The target was the abasic site processing protein from Lactobacillales.

Target sequence: MCGRYLYDKNEQILFDYYEEITSRGVDVSDLKDGTIYPSNQVVTLGANPEGKIVPGITRWGFTGFKPSQLMINARVETVREKKTFQGPFEDQRIVFPMSAFFEFSEDKEAYTFSDSGRVIYVGGFYRIYPDKKTGQKQAESIILTTEPDEVVRPIHNRMPLLIPQADIAKWILDDGFAFNYQKPTHQQLEPTKMS

Starting antibody Fv, numbered sequentially along each chain: VH: QVQLVQSGAEVRKPGASVTVSCKTSGYTFTSYLDVWVRQAPGQGLEWMGVIIPLNGKTYFAQKFKGRVTLTRDTSTSTVFMELSSLRSDDTAIYYCARRPLYVSSSGQGPYREFWGQGTLVTVSS VL: DIVMTQSPLSLPVTPGEAASISCRSSQSVYHFWEGNVLDWYLQKPGQSPQLLIYLASNRATGVPHRFSGSGSGTEFTLKISRVEAEDVGVYYCMQSKSGRTFGQGTKVEIK

Structure prediction before any mutation:
Amino acid sequence: MCGRYLYDKNEQILFDYYEEITSRGVDVSDLKDGTIYPSNQVVTLGANPEGKIVPGITRWGFTGFKPSQLMINARVETVREKKTFQGPFEDQRIVFPMSAFFEFSEDKEAYTFSDSGRVIYVGGFYRIYPDKKTGQKQAESIILTTEPDEVVRPIHNRMPLLIPQADIAKWILDDGFAFNYQKPTHQQLEPTKMS
Amino acid sequence: QVQLVQSGAEVRKPGASVTVSCKTSGYTFTSYLDVWVRQAPGQGLEWMGVIIPLNGKTYFAQKFKGRVTLTRDTSTSTVFMELSSLRSDDTAIYYCARRPLYVSSSGQGPYREFWGQGTLVTVSS
Amino acid sequence: DIVMTQSPLSLPVTPGEAASISCRSSQSVYHFWEGNVLDWYLQKPGQSPQLLIYLASNRATGVPHRFSGSGSGTEFTLKISRVEAEDVGVYYCMQSKSGRTFGQGTKVEIK
């Protein structure tokens, strides 16, 4: 399961998304870059009510039924069958822009997967939910996973659901496209073994 | 260059309907929002509604619900605004405006909004 | 509906002087995702409107640096540091948090 990714602001596109959020006068003190972990506040792209796609802050992970539970991934093959995920997936799709994602082999060796320095976009969704500490509503997000491609399969049995940059608007706004999109296309990932 | 070209001036009687078209070039038709605004003589700007050409979804100002229809023809890169049950106070210049669905990746980059030339609709008895 | 109120409605200026236009909303235009969803437009005589400032403080592409926007929540300001003859026209603020609503307009003229 994807539980870690890299958001490198040295890449101009990722810096620009981050800077656009910071220019809004919202509280960005907890917004993360670099290595991203579950529960971090992160950059995501989503649609406003008129369908304009803008960067925004979501906290990675849905609050679970138990106090310590955090749901960070959902399988695209069954997401519409899960009561907690169906509504958010159908109505509030997003993408996670990133530099690379991490996966771990059965031998617990870490690998990163990147696209030759290009930004990777991973499909997901969000909901508005009360923060237990403050009572204030916040956006919580989940990363979608799918079957691995030929590059990831030797390392792990799942991978993030990759969305080609040209398809981001369709993924977010077009239900016919999004409900039928289950496996990555059009990207050549490069694995790097972490030492 | 992006160009928005609207259909020509129209004259109608009260109770009729009118359709104003808005064509674009230079953008992929499905990658923007289409916003409709009108301006009565000597008056300010008034929002009417918006259509997302990608999925055809529409949102309207409450004042115009039930009288305004927005549609698109993706094969011709055209959006159509129809206003029905016209009244004399519907006399105005009608504008289409378009903006990319994506927010610019730069604070100064192509966060651009393009406007048509306007279409005068005159409603007179 | 969110009502937008501009002040002043008429603003005669001398070229080279600063100008300031205020815009007040009946409700906060703060959106949890986008921030302050408040734009400024200029409509020059005989022309279509053009976007100057989006999201309270960001200049649209090609807009001179003499234009700046500020404010949050319900109170917003457009400033022109040194007015030029080409800046004449009607300035509108517009919120897009809930529907879209324009202010009444501020007519800027050379005196």

All structures and binding changes were predicted by computation, and none was confirmed by measurement.

## Step 1: heavy L33R

If tested, heavy L33R was expected to fall far behind the starting design. In CDR-H1, leucine had rested against target loop residue E50. Arginine might have paired with that acid, but no reliable complex emerged, perhaps because the long, charged side chain fitted poorly near target K52.

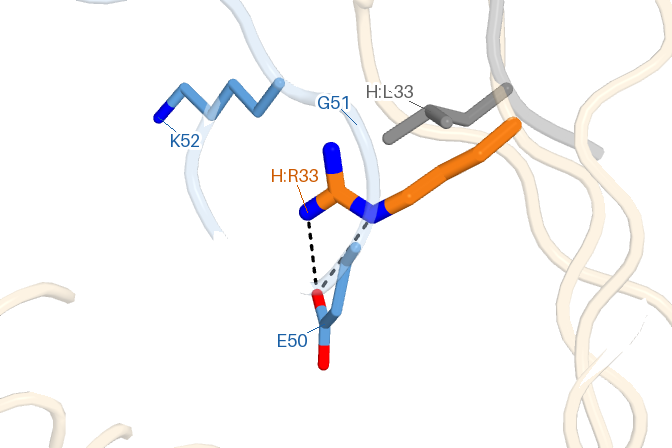
Heavy L33R near target E50, G51 and K52, with the old side chain gray, the new one orange and target residues blue. Here and below, any dashes link polar atoms that lie close in one sampled model; only those that persist from model to model count as bonds in the text.

## Step 2: heavy L101F

The predicted affinity with heavy L101F trailed far behind that of the starting design. This CDR-H3 leucine had touched target L173 while its backbone hydrogen-bonded to that of target strand residue I53. Phenylalanine left the binding geometry uncertain, suggesting that a ring was too bulky here.

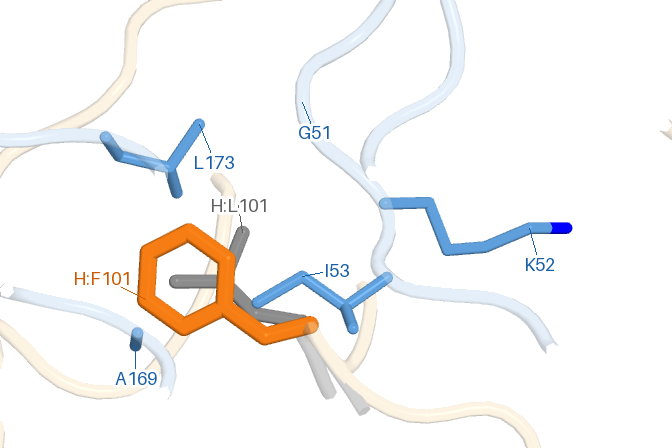
Heavy L101F beside target K52, I53, A169 and L173.

## Step 3: heavy L101Y/V103M

With heavy L101Y/V103M, the binder was predicted to bind far less avidly. Heavy V103, also in CDR-H3, had only grazed target E20, K52 and I53, and the variant gave no dependable pose. A second failure with a ring at heavy 101 suggested crowding, although methionine's share was unknown. The starting design remained the current lead.

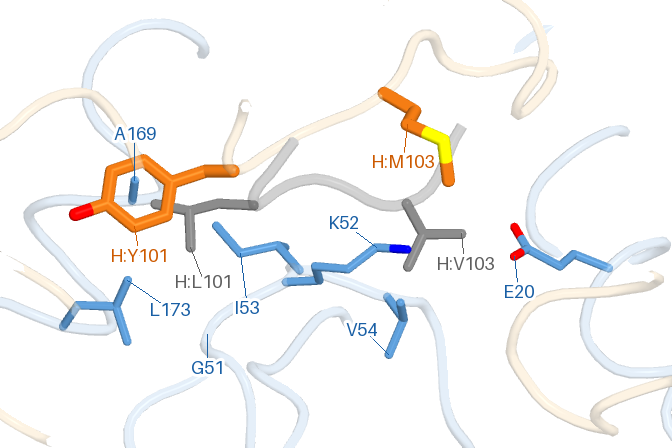
Heavy L101Y/V103M near target E20, I53, V54 and L173.

## Step 4: heavy G107L and light N58K

The computed outcome of heavy G107L with light N58K was positive for binding, and the pair became the current lead. In CDR-H3, glycine had made no lasting contact, whereas leucine lay against target helix residues Y17 and Q165. In CDR-L2, asparagine had brushed target S23, and the longer lysine hydrogen-bonded to it.

Heavy S104 also gained contact with target Y17 and a hydrogen bond to target E20. Added burial and polar bonding plausibly helped, but neither swap could be credited alone.

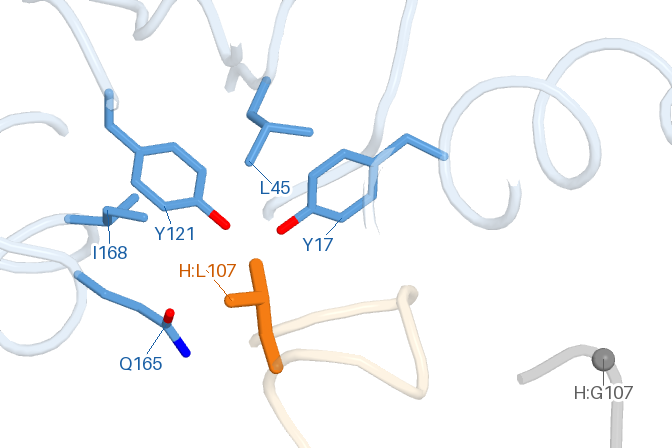
Heavy G107L near target Y17 and Q165, with the old binder laid onto the new pose.

## Step 5: light W33F

In a test, light W33F was expected to come out behind the current lead. This CDR-L1 tryptophan had spread across target strand residues T44, G46, V54, G56 and T58. Phenylalanine kept a backbone hydrogen bond to target R24 and picked up target L45, but lost target T44, T58 and the hydrogen bond to the target V54 backbone. The site appeared to favor the broader indole ring and its NH donor.

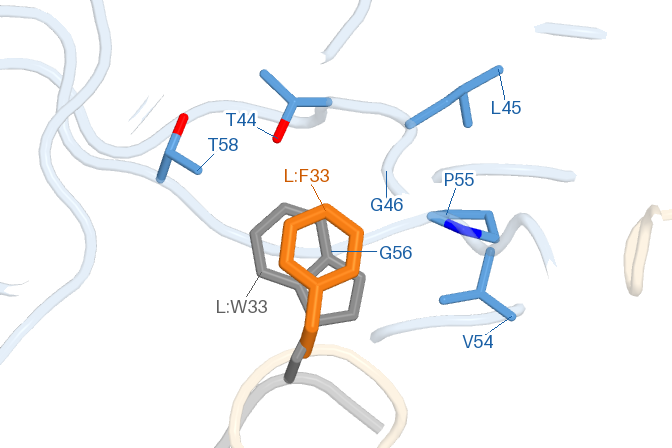
Light W33F among target T44, L45, G46, V54, G56 and T58.

## Step 6: heavy Y102L/L107F

The modelled affinity with heavy Y102L/L107F fell far short of the current lead's. In CDR-H3, leucine at 102 still touched target I53 but lost tyrosine's packing and hydrogen bond with target A169. Phenylalanine at 107 lost hold of target Y17 and Q165, and heavy S104 no longer bonded to target E20. Either swap could have driven the decline.

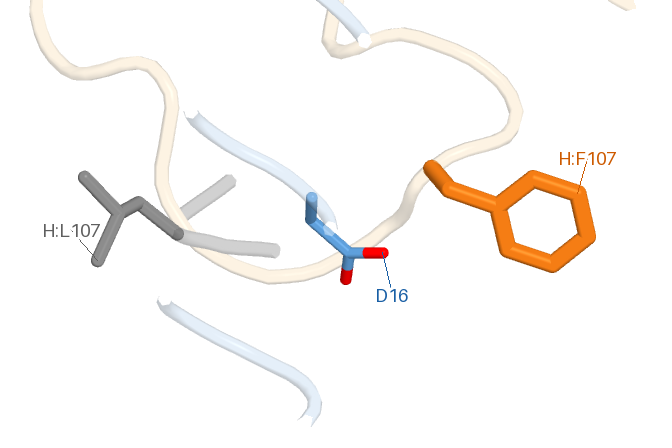
Heavy L107F near target D16, with the old binder laid onto the new pose.

## Step 7: heavy V103T

With heavy V103T, the binder was predicted to grip more avidly, and the swap joined the current lead. Threonine preserved valine's backbone pairing with target I53, packed against target K52 instead of V54, and added a hydrogen bond to target E20. Trading a methyl for a hydroxyl probably suited the nearby carboxylate while changing the shape very little.

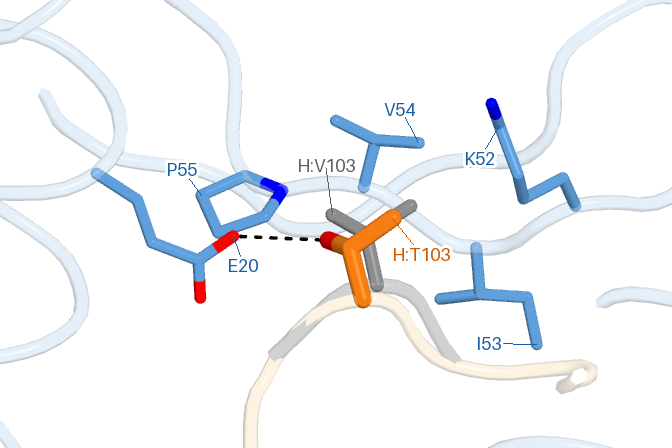
Heavy V103T beside target E20, K52, I53 and V54.

## Step 8: heavy S31D

The computed outcome of heavy S31D was roughly flat for binding, and the swap was not kept. Neither serine nor aspartate at this CDR-H1 position made steady contact with the target, so the added charge apparently had no partner.

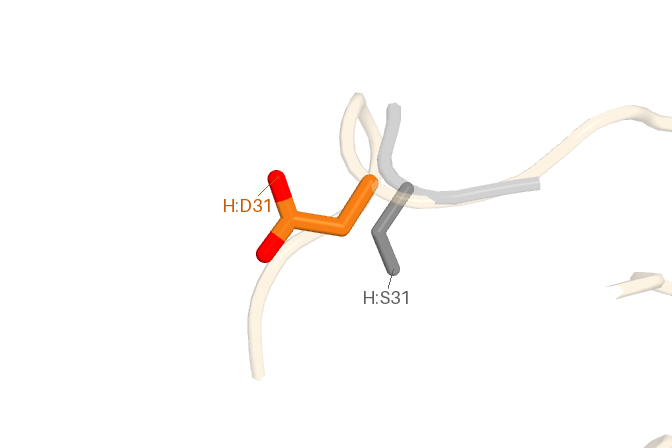
Heavy S31D, with no target residue close enough to be drawn.

## Step 9: heavy Y59D/S104L

If tested, heavy Y59D/S104L was expected to lag behind the current lead. The CDR-H2 tyrosine had covered target P49 and E50 and hydrogen-bonded to the backbone of the former. Aspartate, short and of the same charge as target E50, made no steady contact.

Leucine at heavy 104 packed more widely, against target Y17, E20, L45 and P55, but gave up serine's hydrogen bond to target E20, while heavy L107 lost target Y17. The extra packing apparently did not offset the combined losses.

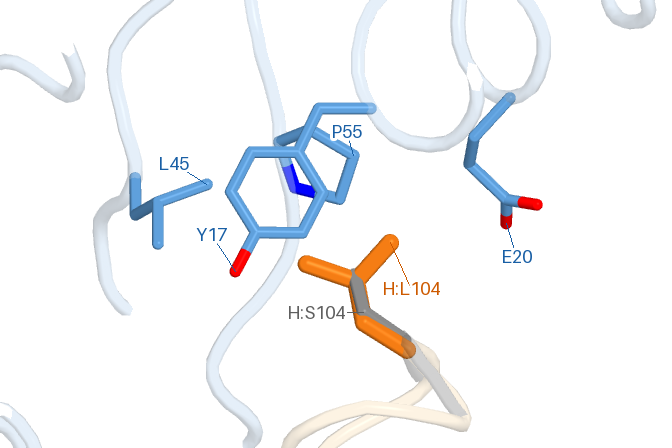
Heavy S104L among target Y17, E20, L45 and P55.

## Step 10: heavy L33N/T103S

The predicted affinity with heavy L33N/T103S about equalled that of the current lead, which stayed unchanged. Asparagine traded leucine's packing against target G51 and K52 for a hydrogen bond to the target E50 backbone. Serine retained the bonds to target E20 and I53, consistent with the hydroxyl being the useful feature at heavy 103, though the two swaps could have offset each other.

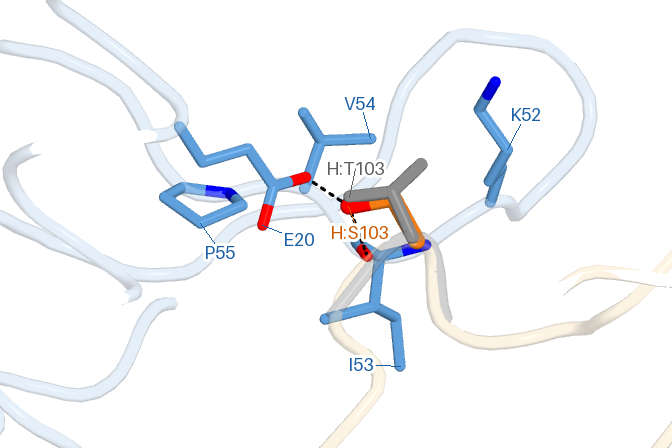
Heavy T103S beside target E20, K52, I53 and V54.

## Step 11: heavy L107V

With heavy L107V, the binder was modelled as binding far less avidly. The shorter valine still touched target Y17 but no longer reached Q165. Nearby, heavy S104 lost its hydrogen bond to target E20, and heavy S106 switched its bond from target Y17 to D16. Leucine's reach and shape therefore seemed to hold this stretch of CDR-H3 in place.

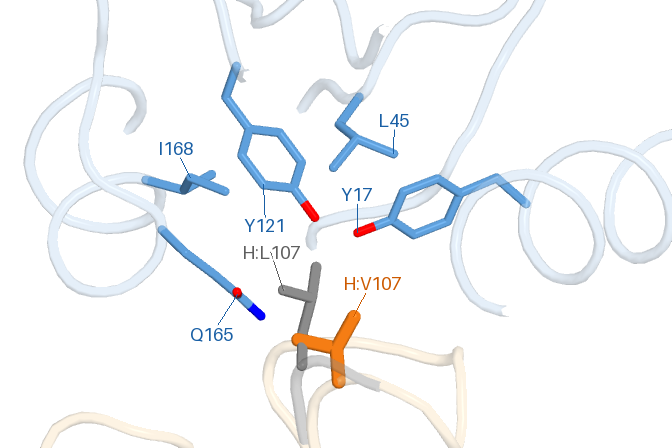
Heavy L107V near target Y17, Q165 and I168.

## Step 12: heavy L54M

The computed outcome of heavy L54M was essentially neutral for binding, so leucine stayed. Both side chains at this CDR-H2 position lay against target helix residues A169 and L173, with methionine touching target K170 in place of D174. The patch seemed to accept either hydrophobic shape.

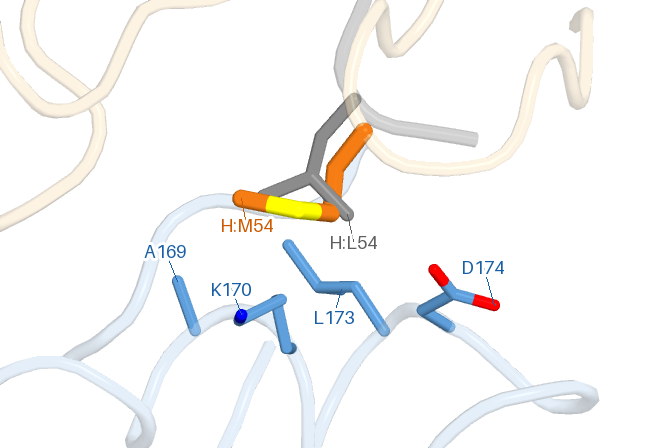
Heavy L54M against target A169, K170, L173 and D174.

## Step 13: heavy L33F and light H31P

Heavy L33F with light H31P was expected to test below the current lead. Phenylalanine touched target G51 and K52 just as leucine had, while proline in CDR-L1 lost histidine's marginal contact with target P49. Elsewhere, light W33 lost its hydrogen bond to target V54, and heavy S104 and S106 lost theirs to target E20 and Y17. Proline may have distorted its loop, or the ring may have shifted the pose.

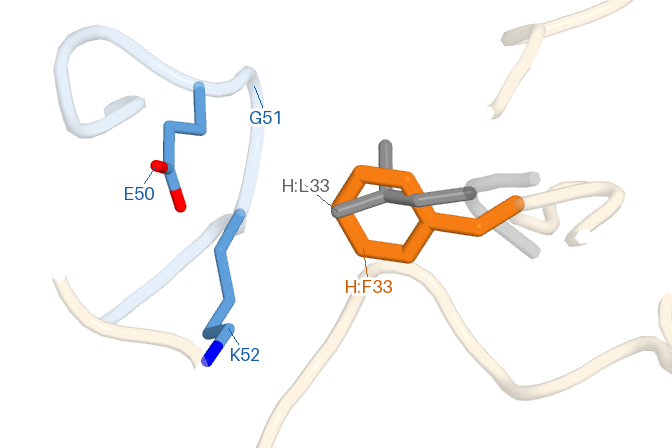
Heavy L33F beside target E50, G51 and K52.

## Step 14: heavy R99L

The predicted affinity with heavy R99L exceeded that of the current lead, and the swap was kept. This CDR-H3 arginine had sat close to target K52, which was also positive. Leucine made no steady target contact, so the gain probably came from relieving repulsion. Light R100 now lay near the same lysine, however, so some repulsion may have remained.

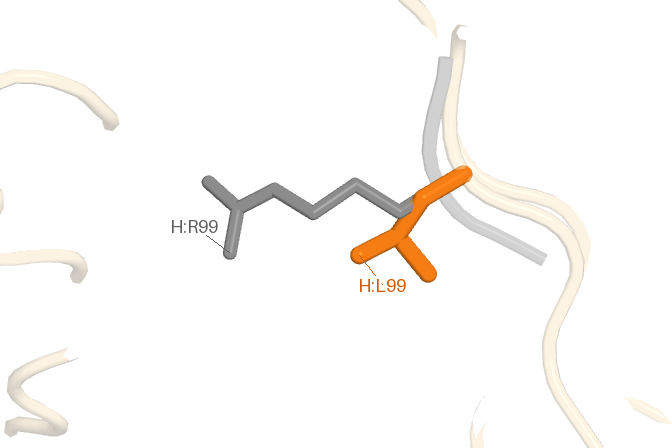
Heavy R99L, with no target residue close enough to be drawn.

## The final design and the target's preferences

The best design combined heavy R99L/V103T/G107L with light N58K. It was predicted to bind far better than the starting design, with a confidently modelled interface.

Final sequence: VH: QVQLVQSGAEVRKPGASVTVSCKTSGYTFTSYLDVWVRQAPGQGLEWMGVIIPLNGKTYFAQKFKGRVTLTRDTSTSTVFMELSSLRSDDTAIYYCARLPLYTSSSLQGPYREFWGQGTLVTVSS VL: DIVMTQSPLSLPVTPGEAASISCRSSQSVYHFWEGNVLDWYLQKPGQSPQLLIYLASKRATGVPHRFSGSGSGTEFTLKISRVEAEDVGVYYCMQSKSGRTFGQGTKVEIK

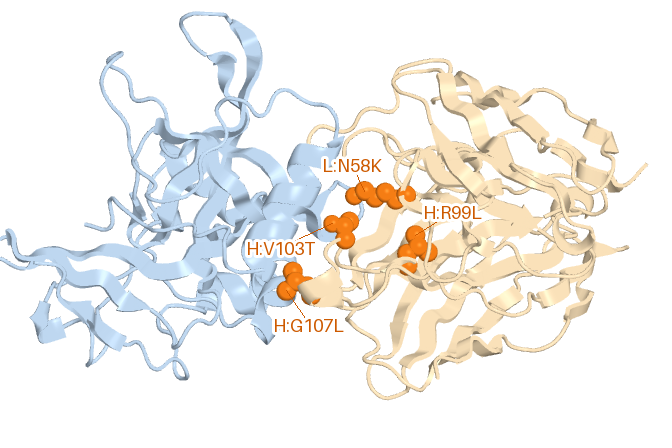
The whole final complex, with the target pale blue, the binder pale orange and side chains differing from the start as orange spheres.

The predictions favored a CDR-H3 that paired its backbone with target I53 through heavy 101 and 103. They favored leucine at heavy 101, small hydroxyl side chains at heavy 103 and probably 104 for target E20, and leucine at heavy 107 to span target Y17 and Q165. Light 33 preferred tryptophan over the target's strands, and heavy 54 accepted leucine or methionine. Tyrosines at heavy 59 and 102 seemed worth keeping, though each was replaced only in a paired swap.

The predictions disfavored arginine at heavy 33 and 99, both near target K52, rings at heavy 101, a shorter side chain at heavy 107 and a smaller ring at light 33.